Side-chain swaps in a nanobody designed against VirG

The target was the two-component response regulator VirG from Tritonibacter multivorans: MAHVLVLEDDPGLRLVFAEALRRQGDRVDAVGSCAEAIAYLRCVCPSLVVLDLKIGSELSLSVADYAALRYPQLPVLCVTGCGMFAHGELFALSPNISCVLRKPVSIQDFRSTVQHMCTTLRCAAS

The starting nanobody, numbered sequentially along its chain: QVQLVESGGGLVQVGGSLRLSCVVSGSVSERYLIGWYRQAPGKRREMVADIYYDGLTEYAGSVKGRFTISRDNAKKTSYLQMNNVKPEDTGVYYCRLIYEGEYWGQGTQVTVSS

In silico complex, binder last:
Amino acid sequence: MAHVLVLEDDPGLRLVFAEALRRQGDRVDAVGSCAEAIAYLRCVCPSLVVLDLKIGSELSLSVADYAALRYPQLPVLCVTGCGMFAHGELFALSPNISCVLRKPVSIQDFRSTVQHMCTTLRCAAS
Amino acid sequence: QVQLVESGGGLVQVGGSLRLSCVVSGSVSERYLIGWYRQAPGKRREMVADIYYDGLTEYAGSVKGRFTISRDNAKKTSYLQMNNVKPEDTGVYYCRLIYEGEYWGQGTQVTVSS
Repeated sequence: MAHVLVLEDDPGLRLVFAEALRRQGDRVDAVGSCAEAIAYLRCVCPSLVVLDLKIGSELSLSVADYAALRYPQLPVLCVTGCGMFAHGELFALSPNISCVLRKPVSIQDFRSTVQHMCTTLRCAAS
Repeated sequence: QVQLVESGGGLVQVGGSLRLSCVVSGSVSERYLIGWYRQAPGKRREMVADIYYDGLTEYAGSVKGRFTISRDNAKKTSYLQMNNVKPEDTGVYYCRLIYEGEYWGQGTQVTVSS
């Protein structure tokens, strides 16, 4: 049903997130760097992007900006352990950010949020 | 390099119990998904149970209420407690780990006899 791009630099968490979403029937592609995510988005419009805000030593804002420019209707779920942004500021980082989850993220909350966003938003991936 | 070592398989009578173990060796992050799959002769490998790093469990409908998956993060071990076993539970049980890749054990045979 849904086609999800996951950007997460922790290779263990990246694959666990991907498996959790695949278990509920989603098609998932997972990448570990901003460059990989942008390369993906050049060719493919997914239904949803799961965006870890901090990727290595950088912020993934370039990915959010690219998604907003290329696919203005593509929803973004921001996942962050980063405390550098105050209440409300995370949604201001990109017009595409529709929901935010703070780490540590329960797997159930993560899956439910993705499922909800994909069923209520209209960016077709397949 | 991550390796999985299963143990605890064998012969068990219908209605009996058996406990399988899977020990994870290698890299030591606790943020893995571990679970058990099984394959009966002539059938596709099917999911039995999974347990995520935050303790969330999932079960195949055919085993729910009878099997319990658990994990001991300090020992990097997953356990599958199989209670009230049935003939259809017979098969090779594989431990599966998702972390920096997908890893499988070699499998352990479980045979349910009447």

All structures and binding effects described here were computed, and none was measured.

Design 1 made the swaps R31Y+E100Y. In the starting binder, R31 in CDR1 grazed target D10, G12, L13 and V16, while E100 in CDR3 rested on target P11. Modeling suggested that the pair greatly loosened binding relative to the start. No reliable pose emerged, so neither tyrosine could be singled out.

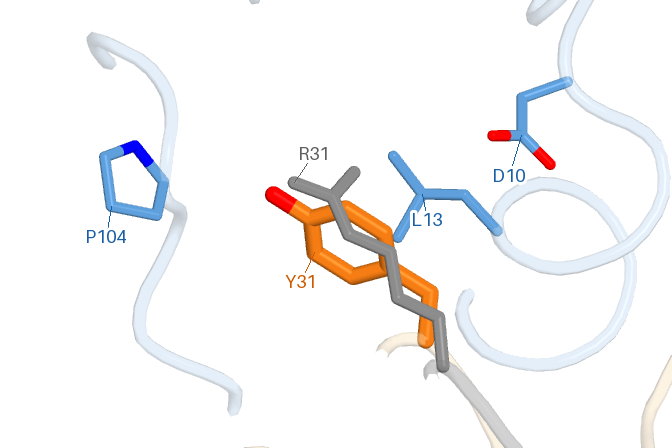
R31Y is shown near target D10, L13 and P104, with the old side chain gray, the new one orange and target residues blue. Only one of the repeated predictions is pictured each time, with dashes for its possible hydrogen bonds; the text follows the consensus of the predictions, so the two can differ.

Design 2 tried Y53W+E58N in CDR2. Y53 lay against target L13, V16 and I107, and E58 formed salt bridges with target R23 and R111. With the start as the baseline, the swaps lowered predicted affinity. W53 kept the packing and added a hydrogen bond to the backbone of target V105, but N58 hardly reached the arginines. Losing the salt bridges may have outweighed the gains.

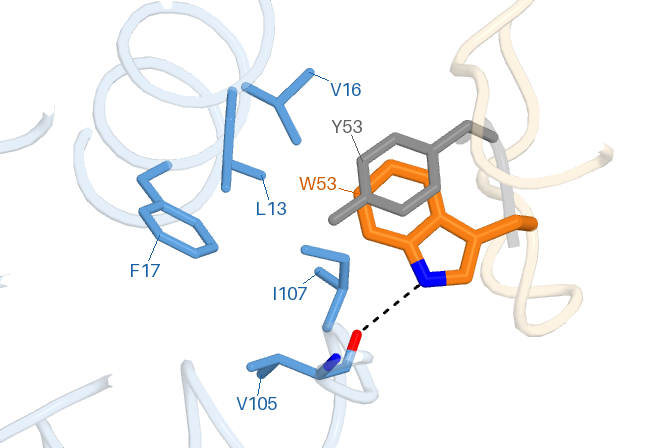
Y53W is shown with target L13, V16, F17, V105 and I107.

Design 3 combined D54I+Y99T. D54 in CDR2 packed against target I107 and hydrogen-bonded to its backbone, while Y99 in CDR3 covered target G12. The swaps rendered the binder far less potent in predicted binding, and its placement became uncertain. An isoleucine side chain cannot hydrogen-bond, a plausible cost, although Y99T could also have contributed.

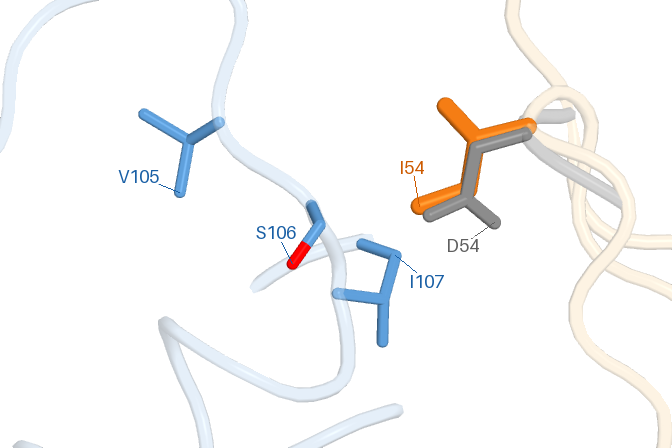
D54I is laid onto the earlier design's pose beside target V105, S106 and I107.

Design 4 introduced Y32W+Y53F. Y32 in CDR1 only brushed target V16, whereas Y53 packed against target L13, V16 and I107. The modeled complex suggested tighter binding, making this the best design so far, and both swaps were carried forward. W32 spread over target G12, L13 and V16, while F53 kept only I107. Nearby, binder Y52 gained a hydrogen bond to target R111. The larger indole plausibly covered the nonpolar helix surface better, though neither swap was tested alone.

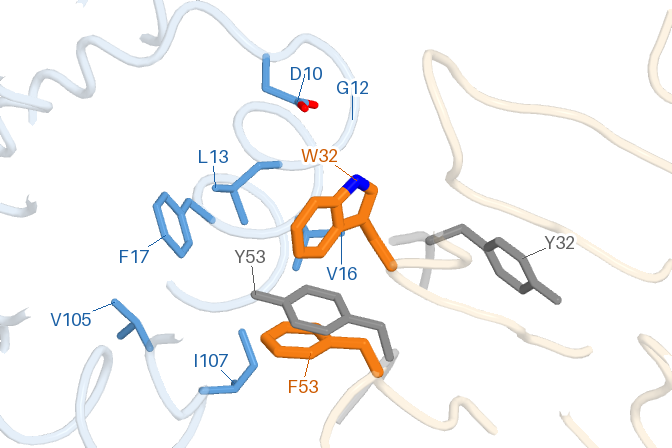
Y32W+Y53F is shown with target D10, G12, L13, V16, F17, V105 and I107.

Design 5 tested D54T+E100M. D54 still held the backbone of target I107, and E100 now only skimmed target P11 and G12. Against the best design so far, predicted affinity fell sharply, and no dependable pose was found. Threonine can hydrogen-bond but differs from aspartate in shape and charge. Both swaps removed an acid, and either loss could have mattered.

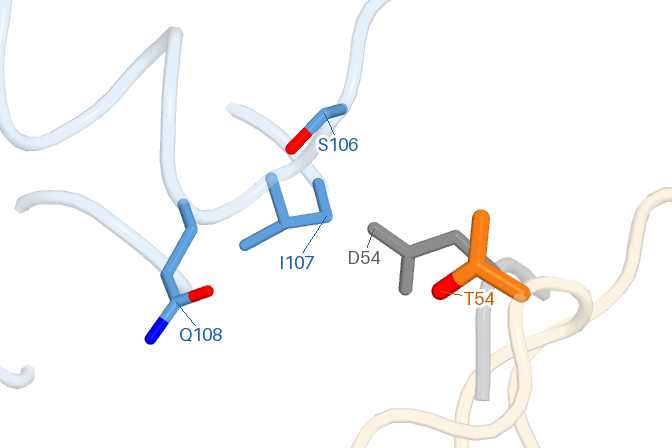
D54T is laid onto the earlier design's pose beside target S106, I107 and Q108.

Design 6 paired W32Y+D54H. W32 covered target G12, L13 and V16, and D54 was hydrogen-bonded to target I107. The pair made the binder much less potent at binding in the model, with no trustworthy pose. A smaller ring at 32 may have given up packing, and histidine may have fitted poorly where the compact aspartate met the backbone.

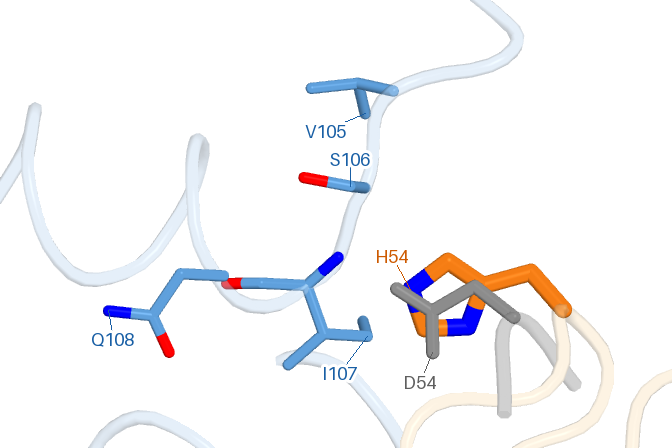
D54H is shown with target V105, S106, I107 and Q108.

Design 7 made Y52A+E58D in CDR2. Y52 packed against target V16 and I107 and hydrogen-bonded to R111, while E58 paired with target R23 and R111. Modeling pointed to far looser binding than in the best design so far, and the complex could not be placed with confidence. Alanine removed the ring and hydroxyl, and aspartate shortened the acid's reach, so both may have hurt.

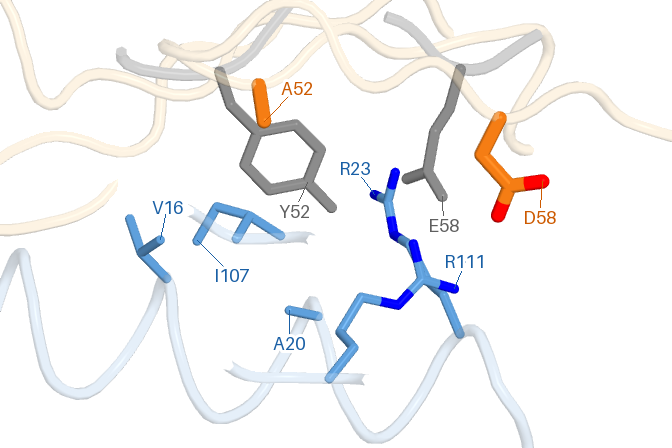
Y52A+E58D is shown with target V16, A20, R23, I107 and R111.

Design 8 carried the single swap E100D. The glutamate made only glancing contact with target P11 and G12. With the best design so far as the baseline, the swap raised predicted affinity and was kept. D100 touched the same residues just as lightly, so the contacts did not explain the gain. A short acid may suit this spot near the start of a target helix, where backbone amides often favor negative charge.

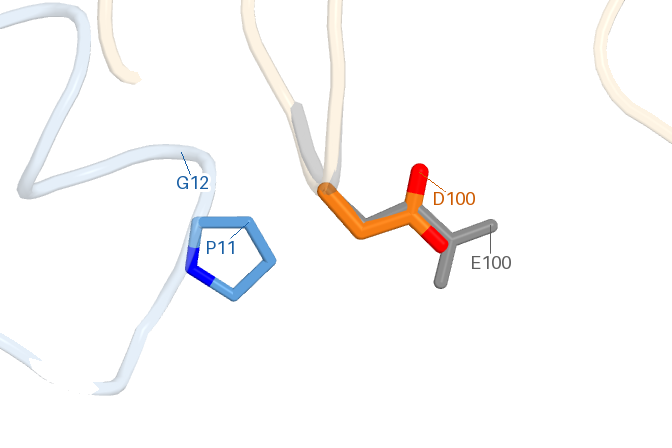
E100D is shown with target P11 and G12.

Design 9 tried I98L in CDR3, where isoleucine packed against target G12, L15 and V16. The swap left the binder about equally potent in predicted binding and was not adopted. L98 packed against target L15 and E19, and binder Y99 gained a backbone hydrogen bond with target G12. The two hydrophobic isomers apparently offered comparable sets of contacts.

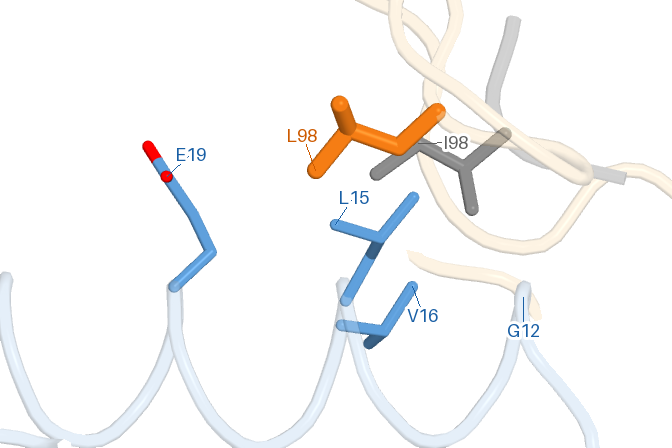
I98L is shown with target G12, L15, V16 and E19.

Design 10 combined W32Y+D100L. W32 lay across target G12, L13 and V16, and D100 sat lightly beside target P11 and G12. The modeled complex suggested much looser binding than in the best design so far. Y32 merely brushed target V16, while L100 packed on target P11 and binder R31 formed a salt bridge with target D10. These additions apparently did not repay the lost tryptophan packing, the lost acid, or both.

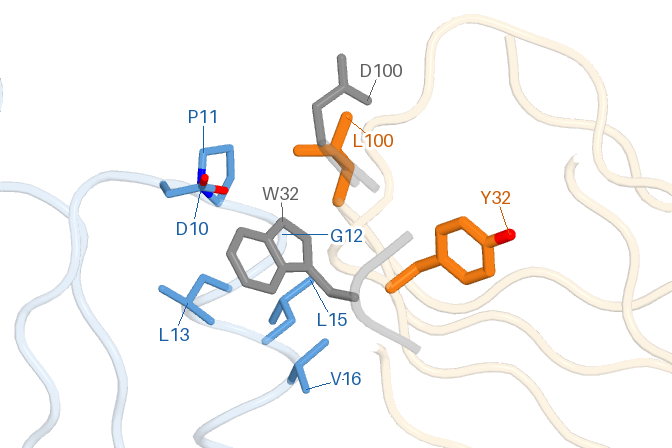
W32Y+D100L is shown with target D10, P11, G12, L13, L15 and V16.

Design 11 introduced L56M+I98Q. L56 in CDR2 leaned on target I107, and I98 on target G12, L15 and V16. Predicted affinity dropped far below that of the best design so far, with no credible pose. A polar amide probably suited the nonpolar surface under position 98 less well than isoleucine or leucine, but the flexible methionine could have shared the blame.

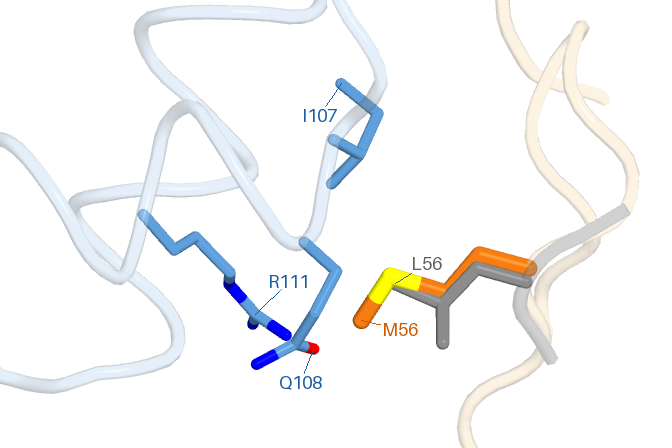
L56M is shown with target I107, Q108 and R111.

Design 12 tested W32Y+I98L. Both old residues touched target G12 and V16, with W32 also on L13 and I98 on L15. The swaps rendered the binder less potent in predicted binding. L98 again met target L15 and E19, but Y32 made no lasting contact. Since I98L alone had been about neutral, losing the tryptophan was the likelier cause in this setting.

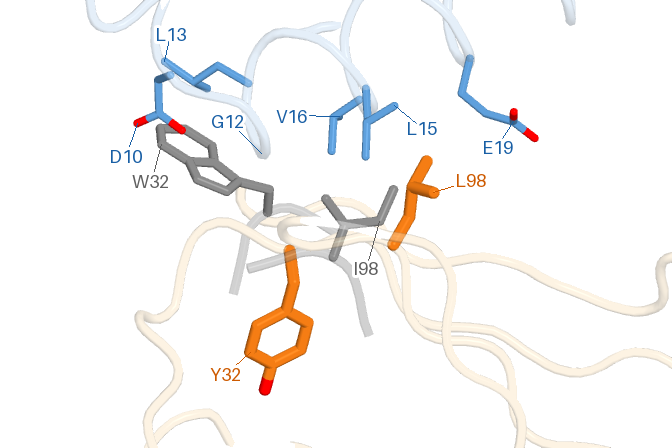
W32Y+I98L is shown with target D10, G12, L13, L15, V16 and E19.

Design 13 made only D100Y, replacing the acid that skimmed target P11 and G12. Modeling suggested that binding loosened greatly relative to the best design so far, and no reliable pose remained. Even this lightly touching position therefore mattered. Together with the methionine and leucine variants, the result hinted at a preference for small size, negative charge or both.

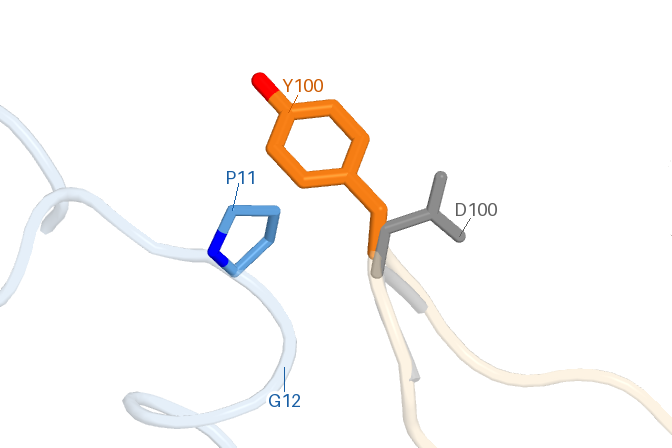
D100Y is shown with target P11 and G12.

Design 14 tried V28T in CDR1, where valine had no consistent contact with the target. The swap kept predicted affinity near that of the best design so far and was not retained. T28 also stayed clear of the target, so the similarly shaped side chain probably had little to gain or disturb.

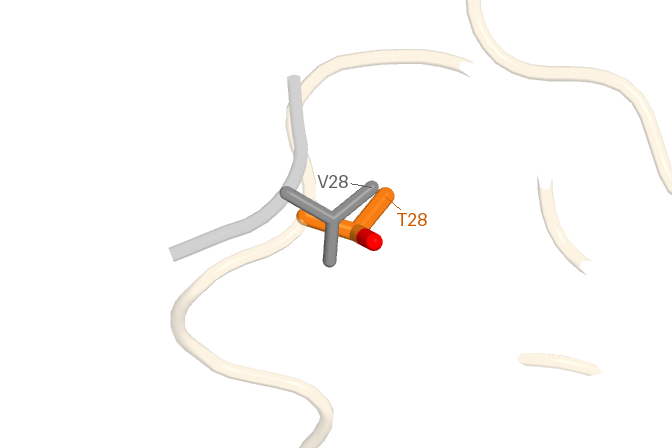
V28T is shown, with no target residue close enough to be drawn.

Design 15 paired R31L+W32Y. R31 had no stable target contact by then, while W32 packed against target G12, L13 and V16. The pair made the binder more potent in predicted binding and became the best design so far. L31 stayed off the target, but Y32 kept the tryptophan's contacts and also packed against and hydrogen-bonded to target D10. Beside R31, tyrosine had not settled this way in any modeled pose. Leucine may have helped position the ring, although R31L was never tested alone.

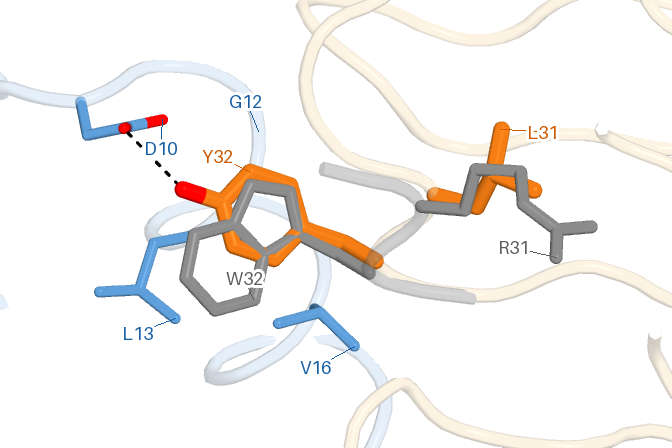
R31L+W32Y is shown with target D10, G12, L13 and V16.

Design 16 combined Y52H+D54N. Y52 touched target V16 and I107 and hydrogen-bonded to R111, while D54 bonded to the backbone of target I107. Modeling indicated far looser binding than in the best design so far, without a dependable pose. Asparagine kept aspartate's shape but lost its charge, and histidine had less reach than tyrosine. Their effects could not be separated here.

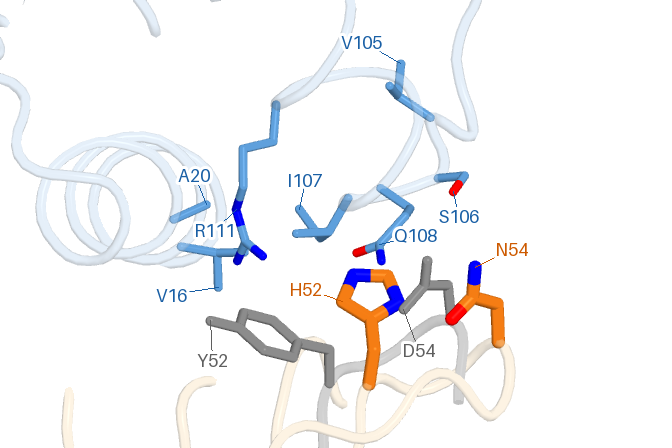
Y52H+D54N is shown with target V16, A20, V105, S106, I107, Q108 and R111.

Design 17 introduced Y99H+E102F in CDR3. Y99 just grazed target G12, and E102 just grazed target L15. Predicted affinity stayed about level with the best design so far, and neither swap was kept. H99 remained marginal, while F102 packed against target L15. That added nonpolar contact either counted for little or was offset by the histidine.

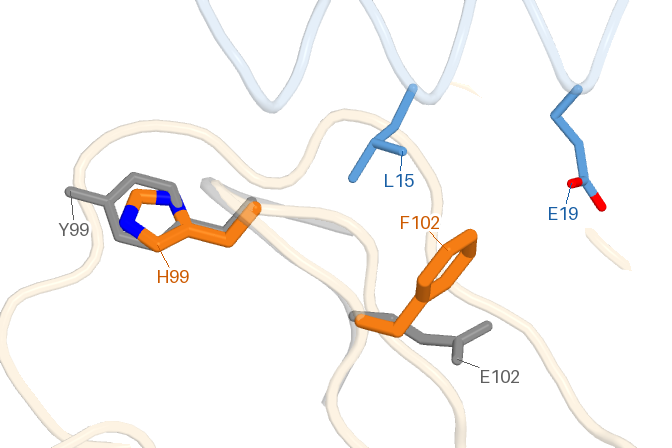
Y99H+E102F is shown with target L15 and E19.

Design 18 made Y52H alone, replacing the tyrosine that spanned target V16, I107 and R111. The swap rendered the binder far less potent in predicted binding and was discarded. H52 kept only target I107, and binder Y32 also lost contact with target V16. The smaller ring was probably too short to cover the nonpolar patch and reach the arginine, a change that could by itself account for design 16.

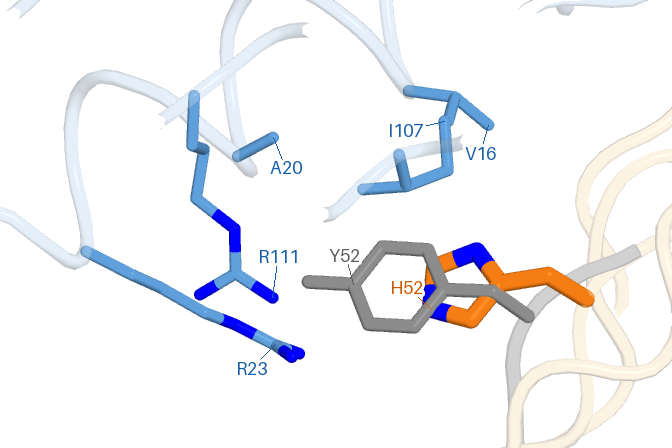
Y52H is shown with target V16, A20, R23, I107 and R111.

The best design overall was design 15, with a confidently modeled interface and far stronger predicted binding than the start. It carried R31L+Y53F+E100D, with position 32 back at tyrosine.

Its sequence was: QVQLVESGGGLVQVGGSLRLSCVVSGSVSELYLIGWYRQAPGKRREMVADIYFDGLTEYAGSVKGRFTISRDNAKKTSYLQMNNVKPEDTGVYYCRLIYDGEYWGQGTQVTVSS

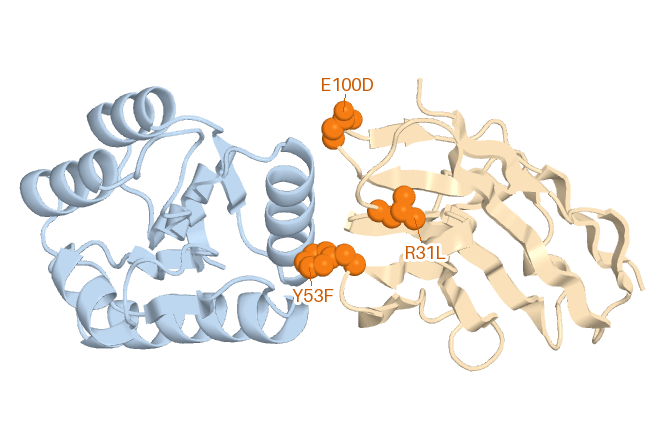
The whole final complex is shown with the target pale blue, the binder pale orange and the side chains that differ from the start as orange spheres.

The predictions favored a binder that covered the target's nonpolar G12, L13, L15, V16 and I107 and met the polar groups around them. Position 32 did best as tyrosine when paired with L31, reaching target D10, while tryptophan appeared to suit it better beside R31. Tyrosine was favored at 52, where it combined packing with a hydrogen bond to target R111. Binder L33, F53 and L56 supplied further nonpolar cover, and 98 accepted isoleucine or leucine. In the final model, binder D50 and E58 paired with target R23, E58 also with R111, and binder R96 with target E19, though 50 and 96 were never varied.

The predictions also favored aspartate at 100 and keeping D54 against the backbone of target I107. The clearest swaps to avoid were histidine at 52 and tyrosine at 100, each very costly alone in the model. Replacing D54 or E58, or making 98 polar, also accompanied weaker predicted binding, but always alongside a second swap.